Fitting a nanobody to the surface of RelE

How does a binder cover a surface where oily side chains lie right beside charged ones? Burying hydrocarbon is usually favorable, but burying a charge or a polar group costs something unless it finds a partner. That was the problem posed by this site on the bacterial addiction module toxin RelE, which is built from helices and a strand.

The target sequence was: MKVIVRAKAKDDIDDLFAWIAKDNSTVAIKMVVNVHAHINRLETDGLAHMGHAGTVAGTLELVVYPYIIVYKVYERREIVIISVVHGARNR

The starting nanobody was: QVQLQESGGGLVQAGGSLRLSCAASGRINNPPLMGWFRQAPGKEREFVAAVLGSKGDTYYADSVKGRFTISRDNAKNTVFLQMNSLKPEDTAVYYCAGIYWDDEDDDYRGEVYWGKGTQVTVSS

Numbering runs sequentially along each chain, without any antibody convention. All the structures were computed rather than measured, so every effect on binding should be read as a prediction. Each round altered the best design so far, which I will call the template. The first template had no reliable placement on RelE.

Round one put tyrosine in place of Leu52, in the binder's CDR2, and this was predicted to be beneficial. The nanobody now settled into a defined position, with Tyr52 hydrogen bonding to the target's Asp14 and resting against its Phe17 and Val32. Tyrosine plausibly suited this boundary because it offers a ring to the hydrophobic residues and a hydroxyl to the acid. This design became the template.

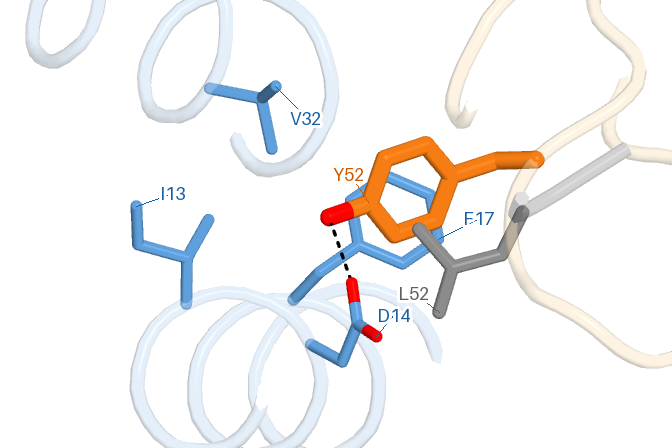
Tyrosine in place of Leu52 near RelE's Ile13, Asp14, Phe17 and Val32, with the old side chain gray, the new one orange and target residues blue. The close-ups each come from a single predicted structure, whose polar contacts are dashed; the text follows the consensus of the predictions, so the two can differ.

In round two, isoleucine in place of Arg109, in CDR3, was predicted to be neutral. The arginine had formed a salt bridge with the target's Glu43, whereas isoleucine only grazed the target's Asn40. The ion pair was apparently worth little, as is common for charges exposed to water. The template kept its arginine.

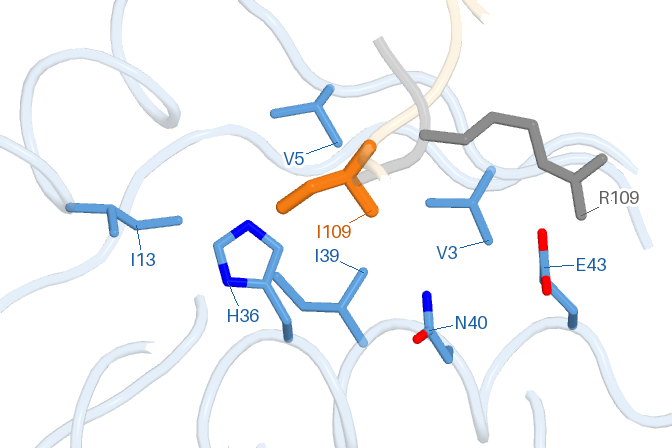
Isoleucine in place of Arg109, with RelE's Val5, Ile39, Asn40 and Glu43.

Round three tried tyrosine in place of Leu33, in CDR1. The prediction was deleterious. Leucine had rested on the target's Ile29, and with tyrosine the complex could no longer be placed reliably. The ring may have fitted poorly in a space that suited leucine, so Leu33 stayed.

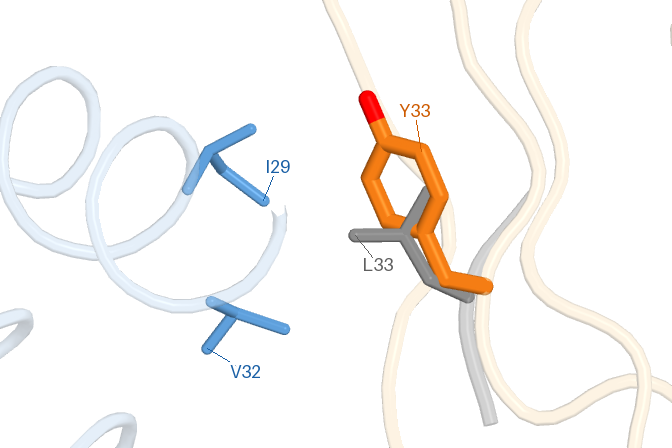
Tyrosine in place of Leu33, with RelE's Ile29 and Val32.

Glycine in place of Asp106, the CDR3 mutation of round four, came out neutral in the prediction. Aspartate had only brushed the target's Val5 and Ala7, and glycine made no lasting contact. There seemed to be little here to lose, and the template was unchanged.

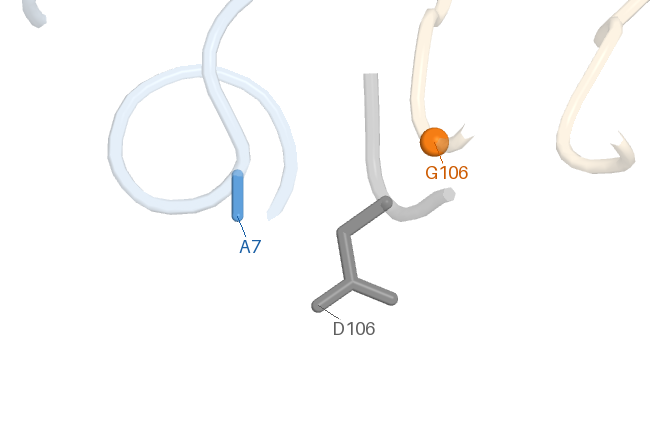
Glycine in place of Asp106, with RelE's Ala7.

Round five put tryptophan in place of Tyr52, which was predicted to be deleterious. Tyrosine had linked the target's Asp14, Phe17 and Val32, but tryptophan left the binding geometry uncertain. With leucine also having given no settled complex, hydrophobic bulk alone seemed insufficient. The position probably needed tyrosine's particular shape and hydroxyl, and the template retained it.

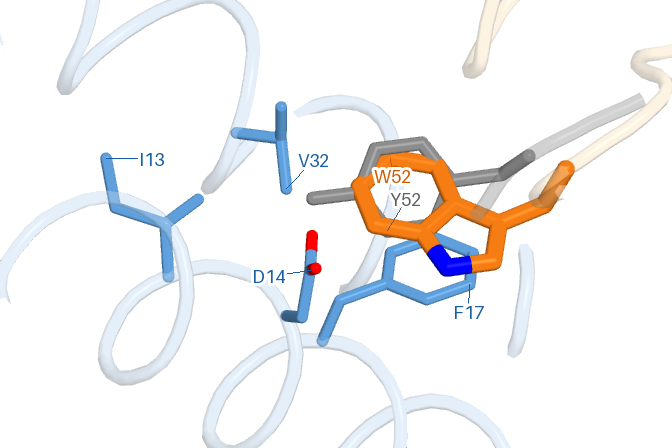
Tryptophan in place of Tyr52, with RelE's Asp14, Phe17 and Val32.

For valine in place of Leu33, in round six, the predicted effect was deleterious. Where leucine had reached the target's Ile29, the shorter, beta-branched residue yielded no dependable arrangement. Both a larger and a smaller side chain had now fared worse, suggesting a close fit around leucine, which remained.

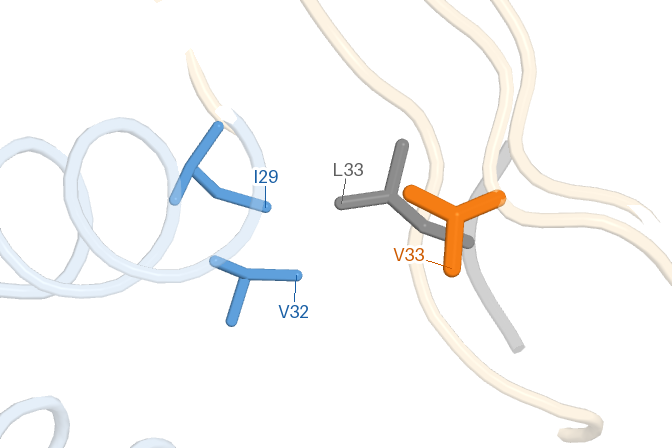
Valine in place of Leu33, with RelE's Ile29 and Val32.

Round seven introduced leucine in place of Tyr59, in CDR2, and it was predicted to be strongly deleterious. The tyrosine had lain against the target's Phe17 and Ser25, and without it the nanobody had no clear docking position. This particular template may have had too little support elsewhere to absorb the change. Tyr59 was kept.

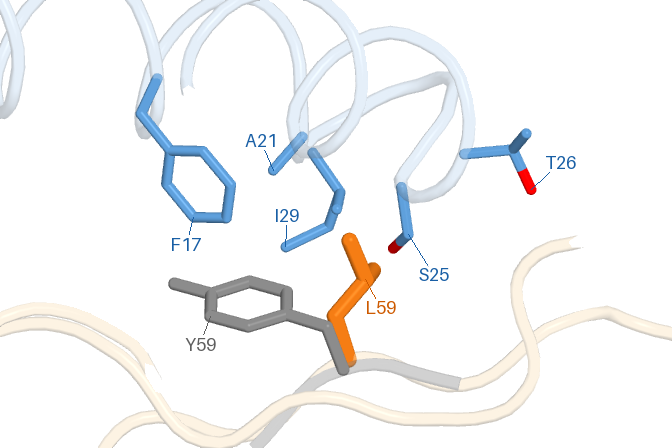
Leucine in place of Tyr59, with the variant laid onto the earlier design's pose beside RelE's Phe17, Ala21, Ser25 and Ile29.

In round eight, valine in place of Ile99, in CDR3, gave a neutral prediction. Either residue leaned on the target's His36, and in the variant the binder's Leu33 also reached the target's Val32. Trimming one carbon evidently preserved the packing without improving it, so the template stood.

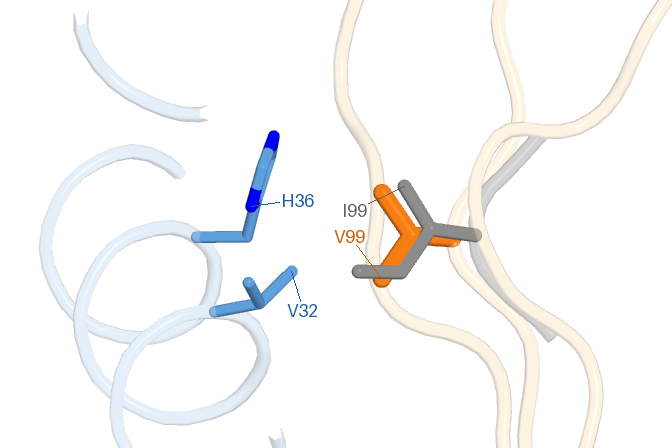
Valine in place of Ile99, with RelE's Val32 and His36.

Round nine put lysine in place of Pro32, in CDR1, a mutation predicted to be beneficial. Proline had made no persistent contact. Lysine formed a salt bridge with the target's Asp14 and lay along its His36. The long side chain likely helped by supplying both a hydrocarbon surface and a complementary charge, although removing proline may also have relaxed the loop. Lys32 joined the template.

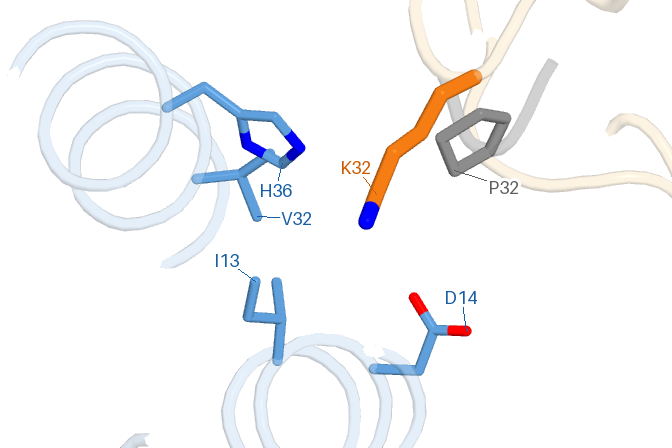
Lysine in place of Pro32, with RelE's Ile13, Asp14, Val32 and His36.

Arginine in place of Lys55, in CDR2, was the mutation in round ten, and the prediction was neutral. Neither side chain held any regular contact with RelE. This exchanged one positive charge for another away from the interface, and it was not carried forward.

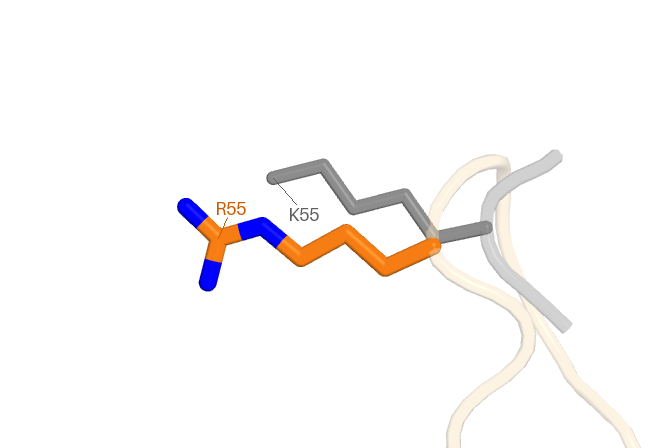
Arginine in place of Lys55, with no target residue near enough to be drawn.

Round eleven tested tyrosine in place of Gly110, in CDR3, and was predicted to be deleterious. Glycine had only skimmed the target's His36, while tyrosine pressed against both His36 and Val5. However, the binder's Tyr108 lost its hydrogen bond to His36. The new ring may have disturbed its neighbor, or the loop may have needed glycine's backbone freedom. Added contact did not make a better design, and Gly110 stayed.

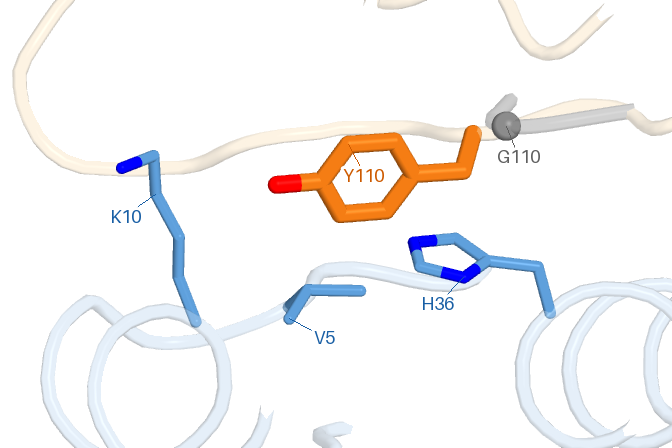
Tyrosine in place of Gly110, with RelE's Val5, Lys10 and His36.

Round twelve combined isoleucine in place of Arg109 with histidine in place of Glu111, both in CDR3. Together they were predicted to be beneficial. In this template, arginine had only lightly touched the target's Asn40 and Glu43, and isoleucine now nestled against its Val5, His36 and Ile39. The binder's Glu111 had rested on Asn40, close to the like charge of Glu43. Histidine contacted both and hydrogen bonded to Glu43.

The surroundings shifted too. The binder's Lys32 gained a hydrogen bond to His36, Asp106 made a backbone hydrogen bond with the target's Lys10, and Asp107 paired backbone to backbone with Val5. The binder's Tyr108 gave up its contact with Val5 and its hydrogen bond to His36. Relieved repulsion and better hydrophobic packing were both plausible causes. Isoleucine alone had been neutral, but in an earlier template, and histidine was never tested alone, so the credit belonged to the pair. Both entered the template.

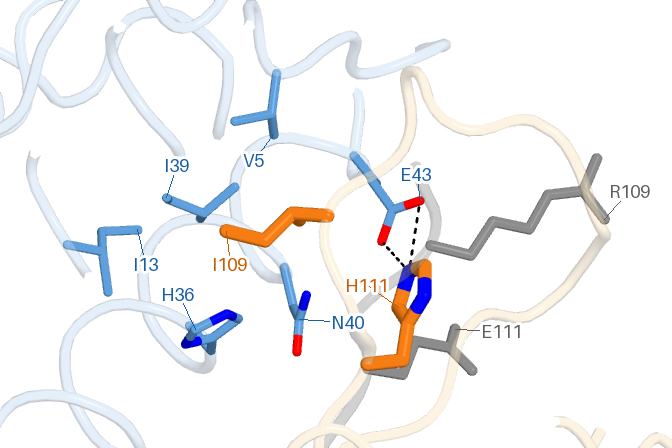
Isoleucine in place of Arg109 and histidine in place of Glu111, with the old binder laid onto the new pose beside RelE's Val5, His36, Ile39, Asn40 and Glu43.

In round thirteen came phenylalanine in place of Tyr108, in CDR3, with a beneficial prediction. Tyrosine had sat against the target's Lys2 and Val3. Phenylalanine lay against Lys10 instead, and its backbone hydrogen bonded to that of Val5. The binder's Asp106 and Asp107 lost their backbone bonds, while Ile109 gained contact with Glu43. Removing the hydroxyl seemed to let the loop settle differently along the target's strand. This became the template.

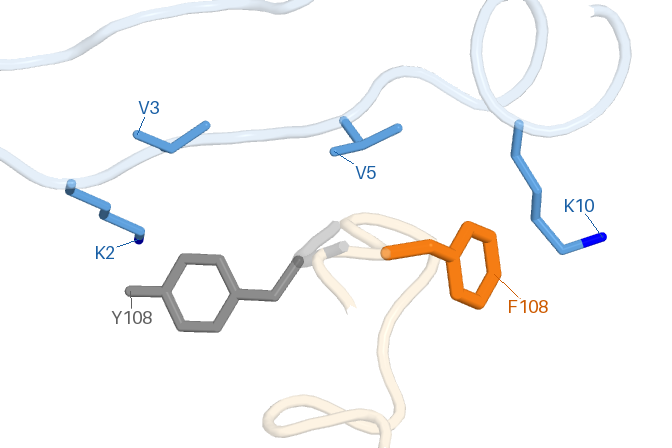
Phenylalanine in place of Tyr108, with RelE's Lys2, Val3, Val5 and Lys10.

Round fourteen paired tryptophan in place of Tyr59 with methionine in place of Ile109, and the combination was predicted to be neutral. Tryptophan kept the target's Phe17 and Ser25 and added Ala21 and Ile29. Methionine kept Val3, Val5, Ile39 and Glu43 and added Asn40. The binder's Tyr60 also gained a backbone hydrogen bond with Ser25. Yet Lys32 lost its salt bridge to the target's Asp14, and Tyr52 lost its hydrogen bond to the same residue. Those losses may have offset the broader packing, and neither mutation was adopted.

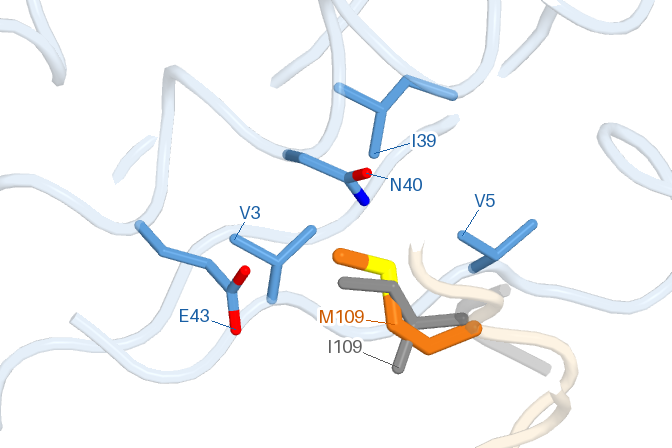
Methionine in place of Ile109, with RelE's Val3, Val5, Ile39, Asn40 and Glu43.

Round fifteen returned to leucine in place of Tyr59, and the predicted effect was neutral. Leucine met the target's Phe17 and Ser25 just as tyrosine did. The same mutation had been strongly deleterious in round seven, so the intervening changes in CDR1 and CDR3 had presumably made the complex less dependent on this ring. With no gain, the template kept tyrosine.

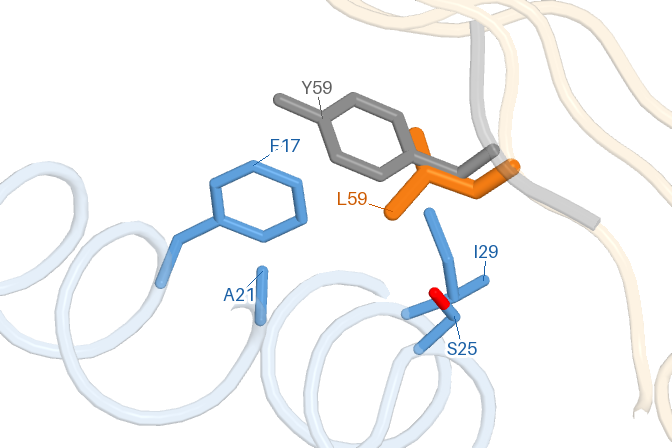
Leucine in place of Tyr59, with RelE's Phe17, Ala21, Ser25 and Ile29.

Phenylalanine in place of Tyr59, in round sixteen, was predicted to be neutral. The ring still rested on the target's Phe17 and Ser25, which suggested that the hydroxyl contributed little here. The template did not change.

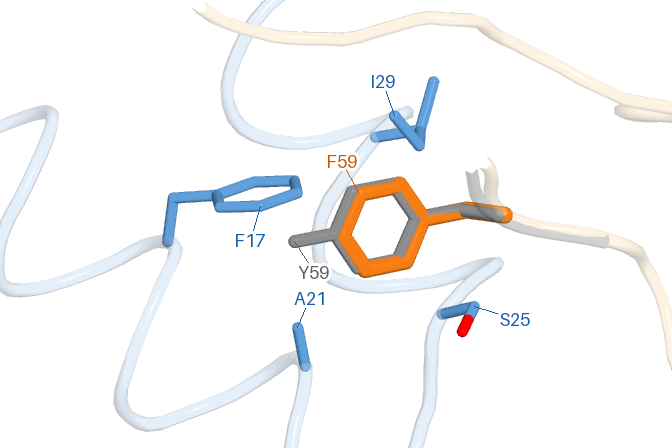
Phenylalanine in place of Tyr59, with RelE's Phe17, Ala21, Ser25 and Ile29.

The best design overall was therefore the one from round thirteen, carrying Lys32, Tyr52, Phe108, Ile109 and His111. It was predicted to be far better than the start, with a confidently modeled interface.

Its sequence was: QVQLQESGGGLVQAGGSLRLSCAASGRINNPKLMGWFRQAPGKEREFVAAVYGSKGDTYYADSVKGRFTISRDNAKNTVFLQMNSLKPEDTAVYYCAGIYWDDEDDDFIGHVYWGKGTQVTVSS

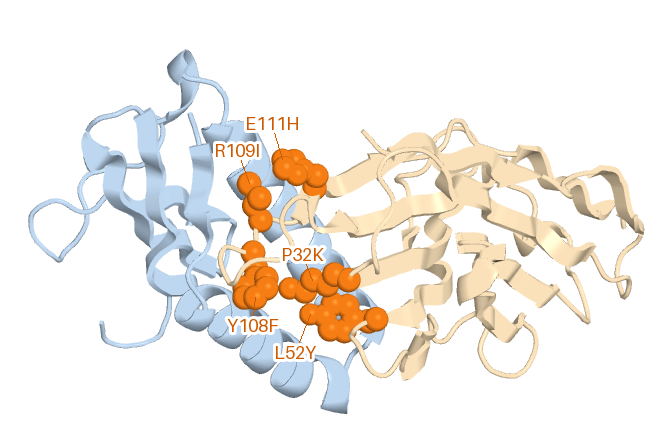
The final complex, with RelE pale blue, the nanobody pale orange and the side chains that differ from the start as orange spheres.

So what did this target want from a binder? Around RelE's Asp14, the predictions favored a positive charge from Lys32 and a hydrogen bond from Tyr52, whose ring also covered Phe17, Ile29 and Val32. On the neighboring helical surface they favored hydrophobic side chains: leucine at binder position 33 against Ile29, isoleucine or valine at 99 against His36, and a ring or, once the rest was well anchored, leucine at 59 against Phe17. The framework residues Phe37 and Phe47, never varied, extended this cover to the target's Val33 and Thr26.

Along RelE's strand, the predictions favored Phe108, with its backbone bonded to Val5, and a hydrophobic residue at 109 against Val3, Val5 and Ile39, together with histidine at 111 facing Glu43. The backbone of Gly110 and Val112 hydrogen bonded to the target's Asn40. The predictions argued against resizing Leu33, replacing Tyr52 with leucine or tryptophan, or putting a bulky ring at 110. They also suggested avoiding an acid beside Glu43, and offered no reward for extra packing that came with the loss of the bonds to Asp14.